# A nanobody against a Solimonas HEAT repeat protein

The binder covered a largely helical surface of a HEAT repeat domain-containing protein from Solimonas, where exposed aromatic and aliphatic side chains lay among charged and polar ones. It was a nanobody (VHH) of 122 residues, numbered here sequentially along the chain rather than by an antibody scheme. All structures and binding outcomes were computed, with nothing measured by experiment.

Target sequence, possibly one domain of the protein: MNSILTRLLLDVLRAASAETYLKAQDEALPLAARQYGELAAEAQDNPDPALRIEALELVALLGQADADNLLLACIHGDTESRVAEHAKALLYRLTVARNVMESGQMSEAGLAEHQARRRRRSAEARYRK

Starting binder: QVQLVESGGGSVQPGGSLRLSCVVSGYTSPFILPGWFRQVPGKGLEWVSGIWREDDTTYYADSVKGRFTISQDNAKNTVYLQMNSLKPEDTAMYYCAAAFYDDELGRLKTYWGKGTQVTVSS

A model of the two together, with the target as the first chain:
Amino acid sequence: MNSILTRLLLDVLRAASAETYLKAQDEALPLAARQYGELAAEAQDNPDPALRIEALELVALLGQADADNLLLACIHGDTESRVAEHAKALLYRLTVARNVMESGQMSEAGLAEHQARRRRRSAEARYRK
Amino acid sequence: QVQLVESGGGSVQPGGSLRLSCVVSGYTSPFILPGWFRQVPGKGLEWVSGIWREDDTTYYADSVKGRFTISQDNAKNTVYLQMNSLKPEDTAMYYCAAAFYDDELGRLKTYWGKGTQVTVSS
């Protein structure tokens, strides 16, 4: 088990606000990219379904070539329904983003800005109460 | 060879309703993620709604939640978008899309219809 990546995922899970959640994700992303095999293992095998969900969020944010395969594996293989449902939503969003980029309707920078706004809105919704 | 054919577009006053249909044919493997996109004149392509074919799990853009309902009839290979409480900002060309898993690419690949126009104006 990668204690550093797992600790960064715990920081994301334990974030108390949208701002700290986004910052925790930003802190984790460079290590998650460098140790993508370990990120994939956290997404598939971590015993805590909440940590699997946060690992899947980073998989989708990184958007690497094998993200679809990993998300589909979780959709079909994860025993926790909320993890599978979350993976479905992420795969749909990743597919939508790819379709918009490939259509030529939005530049790479424009898509990045759009995704950042969506990410912020989602984080705000997570803590709205 | 894969064909998606939309229908049900038209003109309606604000507050009105329309139901779009999309028939998927010409495929050799099941489509996984049918859905709807729209393009507002002068703006880029916007995702509207999607549905997971296997279990009817649905997804909606925030701008349409509570007003639009996606559904499907898998026996007819048809996907529907019920659009209620229509607003002028819903005016757009609506495209049906369906994603299939491509084993060689290791990812989903999307096919598109030609679109159907929806116009909401007083």
């Amino acid at each position: 088990m990668n204690s550093i990546l797992t600790r960064l995922l715990l920081d994301v899970l334990r974030a108390a606000s949208a701002e700290t959640y986004l910052k925790a994700q930003d802190e984790a992303l460079p290590l998650a990219a460098r140790q993508y095999g370990e990120l994939a293992a956290e997404a598939q095998d971590n015993p805590d379904p909440a940590l699997r969900i946060e690992a899947l969020e980073l998989v989708a944010l990184l958007g690497q070539a094998d993200a679809d395969n990993l998300l589909l594996a979780c959709i079909h293989g994860d025993t926790e329904s909320r993890v599978a449902e979350h993976a479905k939503a992420l795969l749909y969003r990743l597919t939508v983003a790819r379709n918009v980029m490939e259509s030529g309707q939005m530049s790479e920078a424009g898509l990045a800005e759009h995704q950042a706004r969506r990410r912020r809105r989602s984080a705000e919704a997570r803590y709205r109460k | 060879q894969v064909q998606l054919v939309e229908s049900g577009g038209g003109s309606v006053q604000p507050g009105g309703s329309l139901r779009l249909s999309c028939v998927v044919s010409g495929y050799t493997s099941p489509f996984i993620l049918p859905g709807w996109f729209r393009q507002v004149p002068g703006k880029g392509l916007e995702w509207v709604s999607g549905i997971w074919r296997e279990d009817d799990t649905t997804y909606y853009a925030d701008s349409v939640k509570g007003r639009f309902t996606i559904s499907q009839d898998n026996a007819k290979n048809t996907v529907y978008l019920q659009m209620n409480s229509l607003k002028p900002e819903d005016t757009a060309m609506y495209y049906c899309a369906a994603a299939f898993y491509d084993d060689e690419l290791g990812r989903l690949k999307t096919y598109w219809g030609k679109g159907t126009q929806v116009t909401v104006s007083s």

At the start, the binder's CDR1, CDR2 and framework met the target's Tyr92 and its neighbours. CDR2 also reached the target's Ile75 and Lys88, while CDR3 lay against Asp68, Asn69, Leu72, Arg98 and Asn99. Each design was made from the best one so far, called the baseline, and compared with it.

## Around the target's Tyr92 and Asn69

The first design changed Gly35 to Asp in CDR1 and Tyr59 to Asn in CDR2, and predicted binding was far worse. Gly35 had only grazed the target's Tyr92, whereas Tyr59 had rested against Lys88, Ala89 and Tyr92. The variant could not be placed reliably. Losing a broad ring or burying a charge could each have been costly, and neither edit was kept.

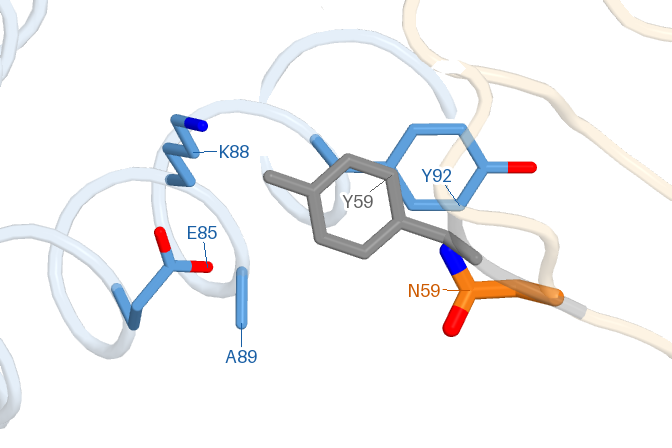
Tyr59 to Asn near the target's Glu85, Lys88, Ala89 and Tyr92, with the old side chain gray, the new one orange and target residues blue. Dashes in these pictures mark polar contacts in a single prediction; some don't hold up in repeat predictions, and the text doesn't count them.

With Leu33 to Met in CDR1, the binder seemed in the model to bind about as strongly as the baseline. Leucine had lain against the target's Tyr92, and the longer, flexible methionine also reached Leu91 and Thr95. The wider contact brought no evident benefit, so the baseline stood.

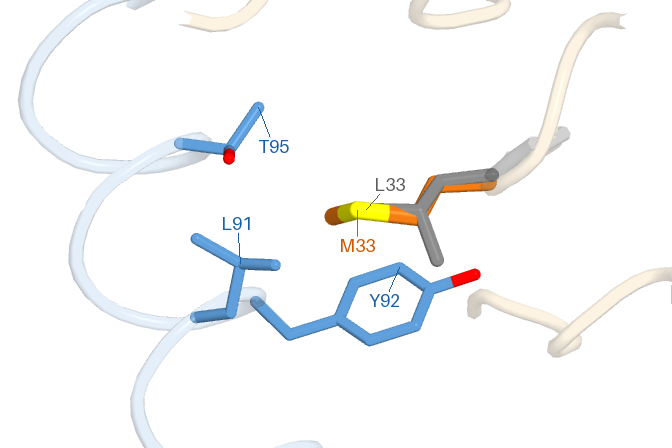
Leu33 to Met beside the target's Leu91, Tyr92 and Thr95.

Gly50 to Gln in CDR2, with Tyr101 to Phe in CDR3, appeared to compromise computed binding. Gly50 had sat at the edge of the target's Tyr92, and Tyr101 had hydrogen-bonded to Asn69 while leaning on Leu72. No dependable pose emerged. Glutamine may have crowded the site, or the missing tyrosine hydroxyl may have mattered. Both edits were dropped.

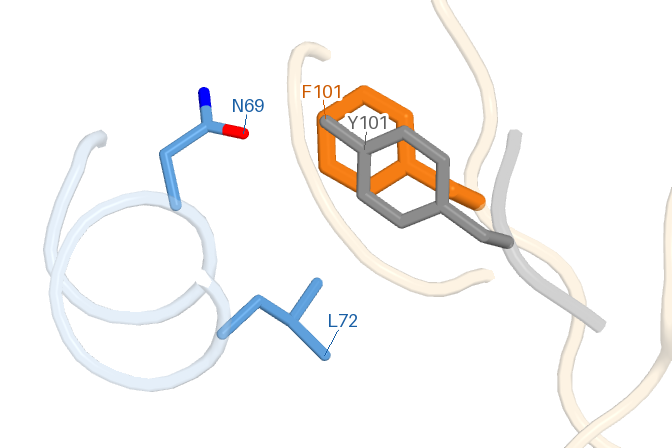
Tyr101 to Phe beside the target's Asn69 and Leu72.

The Gly35 to Asn variant was predicted to bind about the same as the baseline. Asparagine packed against the target's Tyr92, which glycine had hardly reached. The position evidently had room for a side chain, but this small amide was not carried forward.

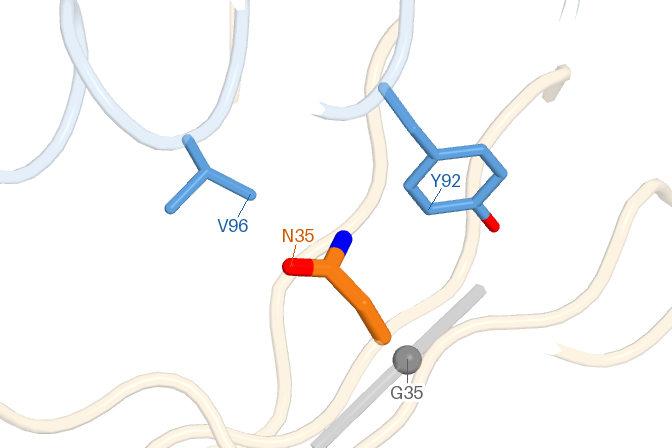
Gly35 to Asn near the target's Tyr92 and Val96.

Carrying Tyr59 to Ala and Tyr101 to Trp, the binder was expected to attach less firmly. Alanine removed the ring that had covered the target's Lys88, Ala89 and Tyr92, and tryptophan put a bulkier group where tyrosine had met Asn69 and Leu72. The pose was too uncertain to suggest which mattered more, and the starting design remained the baseline.

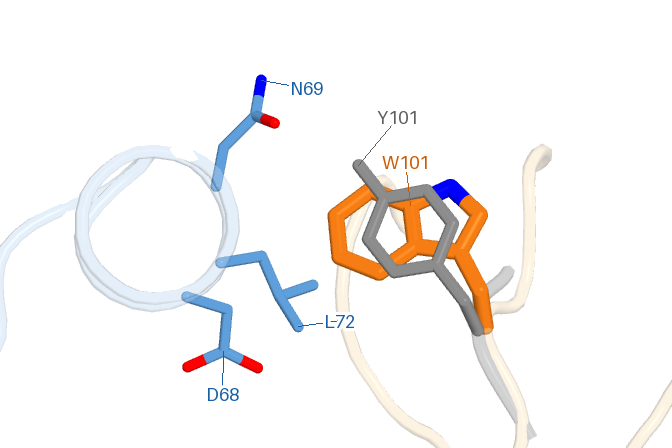
Tyr101 to Trp near the target's Asp68, Asn69 and Leu72.

Tyr59 to Trp, paired with Gly106 to Phe in CDR3, gave far better predicted binding. Trp59 lay on the target's Lys88 and Tyr92, though without tyrosine's contact with Ala89. Its large ring plausibly suited both the lysine's hydrocarbon stem and the neighbouring aromatic. Phe106 formed a backbone hydrogen bond to Asn69, which glycine had only brushed.

Elsewhere, the binder's Trp47 and the Gly50 backbone gained hydrogen bonds to Tyr92, and Leu33 reached Thr95. Pro34 lost its backbone bond to Tyr92, and Phe37 left Val96. The gain could not be assigned to either edit alone, and both entered the baseline.

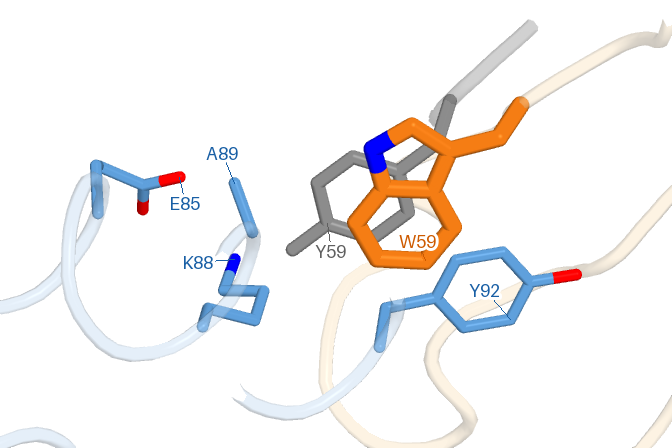
Tyr59 to Trp among the target's Glu85, Lys88, Ala89 and Tyr92.

## The helix from Lys88 to Val96

With Leu33 to Thr and Trp59 to Arg, modelled binding was far weaker than the baseline's. Leu33 had touched the target's Tyr92 and Thr95, and Trp59 had covered Lys88 and Tyr92. No trustworthy pose was found. Threonine offered less nonpolar surface, and arginine would have brought a positive charge near Lys88, so either could have hurt. Neither was kept.

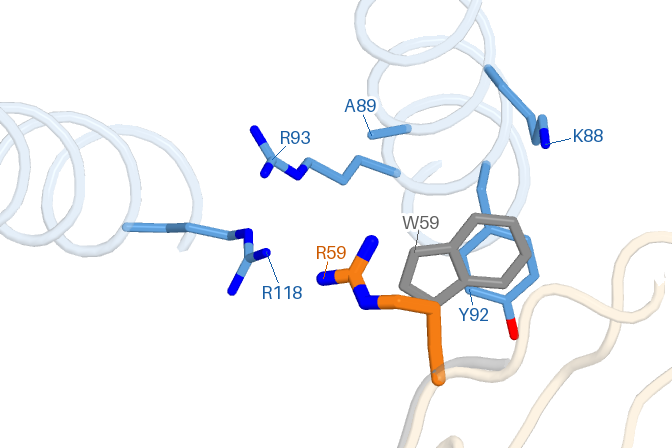
Trp59 to Arg, laid onto the earlier design's pose, with the target's Lys88, Ala89, Tyr92, Arg93 and Arg118.

Leu33 to Met, this time with Pro34 to Ala, appeared to boost computed binding. Met33 added the target's Leu91 to leucine's contacts with Tyr92 and Thr95. Ala34 made a backbone hydrogen bond to Tyr92, where proline no longer had a steady contact. The binder's Phe37 returned to Val96, although Gly50 lost its bond to Tyr92 and Arg107 its salt bridge to Glu102.

Methionine alone had been neutral, which hinted that removing the rigid proline helped CDR1 settle. That test had used an earlier baseline, however, so the credit stayed with the pair, and both were carried forward.

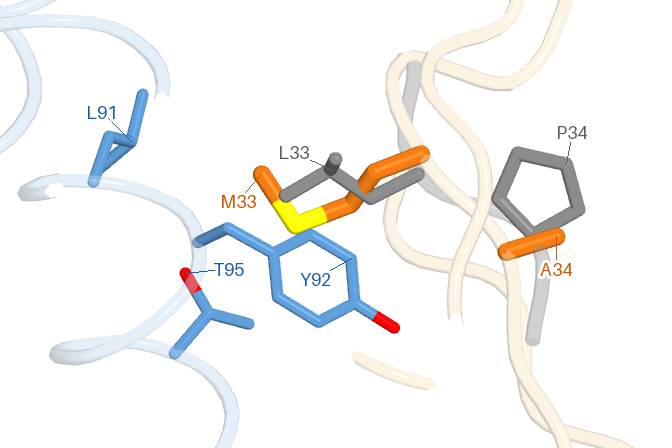
Leu33 to Met and Pro34 to Ala beside the target's Leu91, Tyr92 and Thr95.

The variant with Gly50 to Pro and Phe106 to Val was predicted to bind far worse. Gly50 had been skimming the target's Tyr92, and the Phe106 backbone had bonded to Asn69. The new complex had no reliable pose. Proline and the branched valine both restrict the backbone and may have distorted it at either site. The baseline was unchanged.

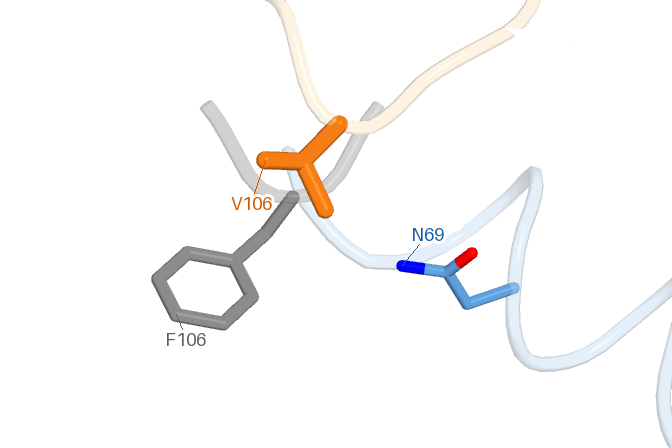
Phe106 to Val beside the target's Asn69.

Carrying Trp59 to Leu and Phe106 to Leu, the binder was expected to hold far less firmly. In this baseline Trp59 spanned the target's Lys88, Ala89 and Tyr92, but leucine reached only Tyr92, and the binder's Thr57 also came off Lys88. Leu106 preserved the backbone bond to Asn69. The lost contacts pointed toward position 59, without excluding a role for the ring at 106. Both edits were discarded.

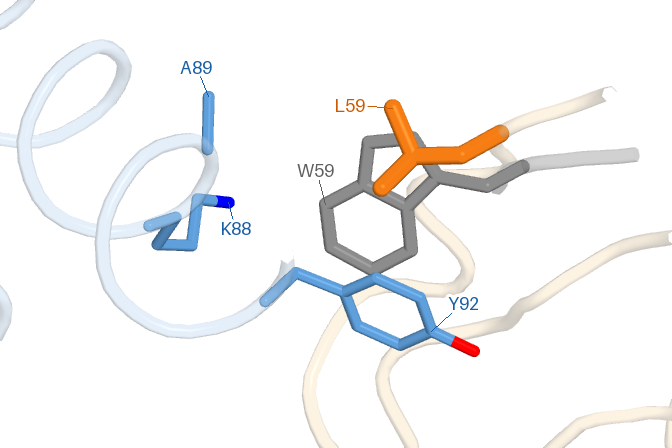
Trp59 to Leu near the target's Lys88, Ala89 and Tyr92.

Met33 to Phe made predicted binding worse. The ring touched the same target residues as methionine: Leu91, Tyr92 and Thr95. The binder's Ser49 gained a backbone bond to Tyr92, while Glu54 lost its hydrogen bond to His76. These contacts did not clearly explain the decline, and methionine stayed.

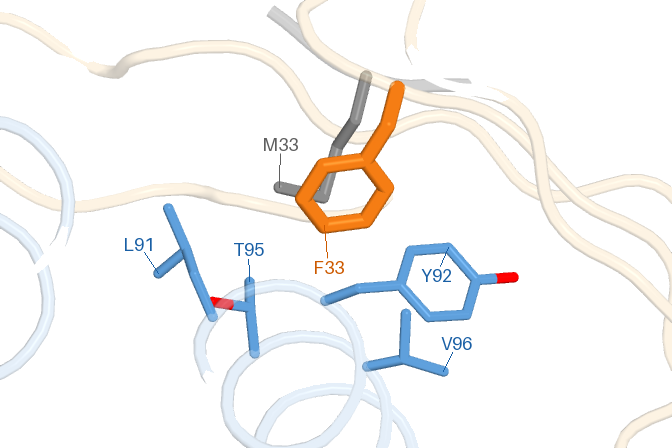
Met33 to Phe among the target's Leu91, Tyr92, Thr95 and Val96.

The Gly35 to Tyr variant seemed, in the model, to bind more strongly than the baseline. Where glycine had grazed the target's Tyr92, tyrosine packed against Tyr92, Thr95 and Val96 and hydrogen-bonded to Thr95. The binder's Ser49 and Gly50 gained backbone bonds to Tyr92, while Met33 gave up Thr95. A long ring with a polar tip probably filled space that the shorter asparagine had left open. Tyr35 joined the baseline.

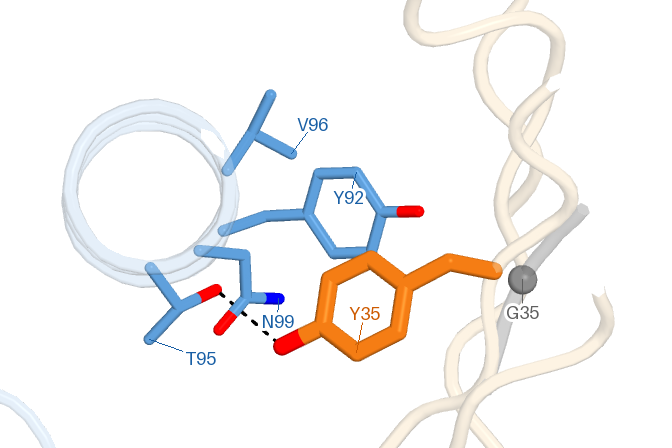
Gly35 to Tyr among the target's Tyr92, Thr95, Val96 and Asn99.

## The CDR2 and CDR3 contacts

Asp55 to Tyr in CDR2, with Tyr101 to Ile, appeared to compromise computed binding severely. Asp55 had formed a salt bridge with the target's Lys88, despite lying near the like-charged Glu85. Tyrosine traded this for packing on Ile75, His76 and Lys88. Ile101 made no steady contact, forfeiting Asn69 and Leu72.

The binder's Trp52 picked up Leu72, but Thr57 and Trp59 both left Lys88, and Ser49 lost its bond to Tyr92. The new packing apparently could not offset losses at both sites, and neither edit was kept.

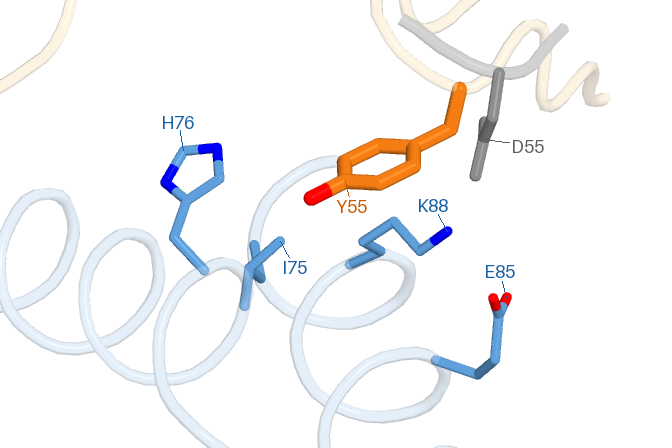
Asp55 to Tyr near the target's Ile75, His76, Glu85 and Lys88.

With Ala34 to Phe and Leu108 to Met, the binder was predicted to bind worse. Phe34 lost alanine's backbone bond to the target's Tyr92 and scarcely touched it. In CDR3, Met108 kept the backbone bond and packing at Asp68 but exchanged Leu91 for Thr95, which Met33 also regained. Bulk at 34 may have displaced the loop, though leaving Leu91 could have contributed too. The baseline stood.

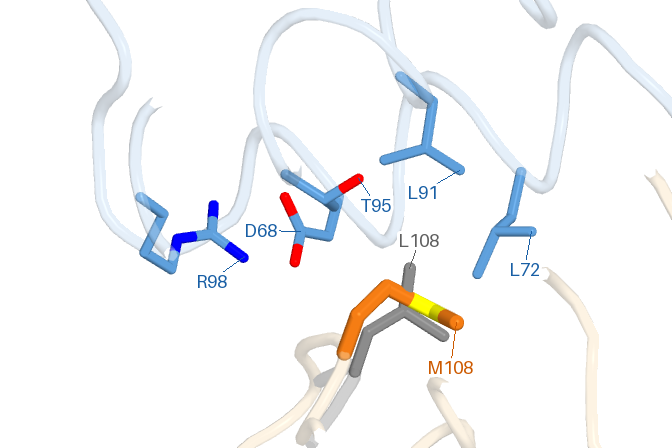
Leu108 to Met among the target's Asp68, Leu72, Leu91, Thr95 and Arg98.

Carrying Trp59 to Val alone, the binder was expected to attach less firmly. Valine kept contact with the target's Tyr92 but lost Lys88 and Ala89, as leucine had. This single edit suggested that a nonpolar side chain also needed breadth here, and tryptophan was retained.

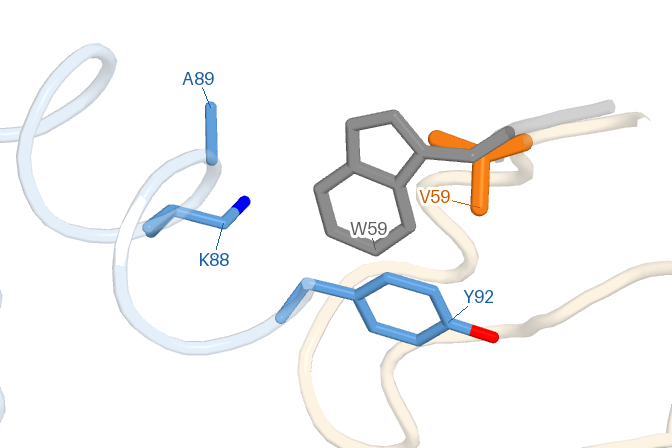
Trp59 to Val near the target's Lys88, Ala89 and Tyr92.

## The final interface

The best design carried Leu33 to Met, Pro34 to Ala, Gly35 to Tyr, Tyr59 to Trp and Gly106 to Phe. It was predicted to bind far better than the start, with a confidently modelled interface.

Final binder: QVQLVESGGGSVQPGGSLRLSCVVSGYTSPFIMAYWFRQVPGKGLEWVSGIWREDDTTWYADSVKGRFTISQDNAKNTVYLQMNSLKPEDTAMYYCAAAFYDDELFRLKTYWGKGTQVTVSS

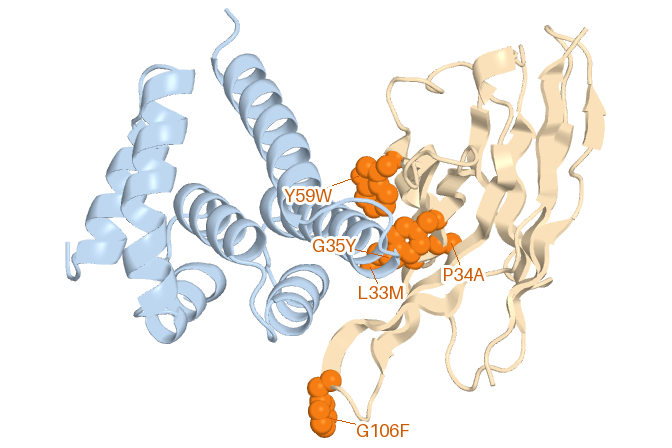
The whole final complex, with the target pale blue, the binder pale orange and side chains that differ from the start as orange spheres.

The predictions favored enclosing the target's Tyr92. On the binder, that meant a broad aromatic at 59 reaching across to Lys88 and Ala89, and tyrosine at 35 extending to Thr95 and Val96. Flexible methionine at 33 and small alanine at 34 worked as a pair, with Trp47 and the backbone at 34, 49 and 50 supplying hydrogen bonds to Tyr92.

Farther out, the predictions favored keeping the binder's Asp55 against Lys88, Tyr101 against Asn69 and Leu72, Phe106 with its backbone at Asn69, Leu108 against Asp68 and Leu91, and Gly50 small. These positions were only edited in pairs, so their individual needs remained less certain. The binder's Trp52 on Ile75, Lys88 and Leu91, and its framework contacts with Val96, Asn99 and Gln105, were never tested by an edit.

The clearest things to avoid, as modelled, were a small aliphatic side chain at 59 and phenylalanine at 33. Paired edits also cautioned against asparagine or arginine at 59, an acid at 35, bulk at 34 and giving up the salt bridge to the target's Lys88.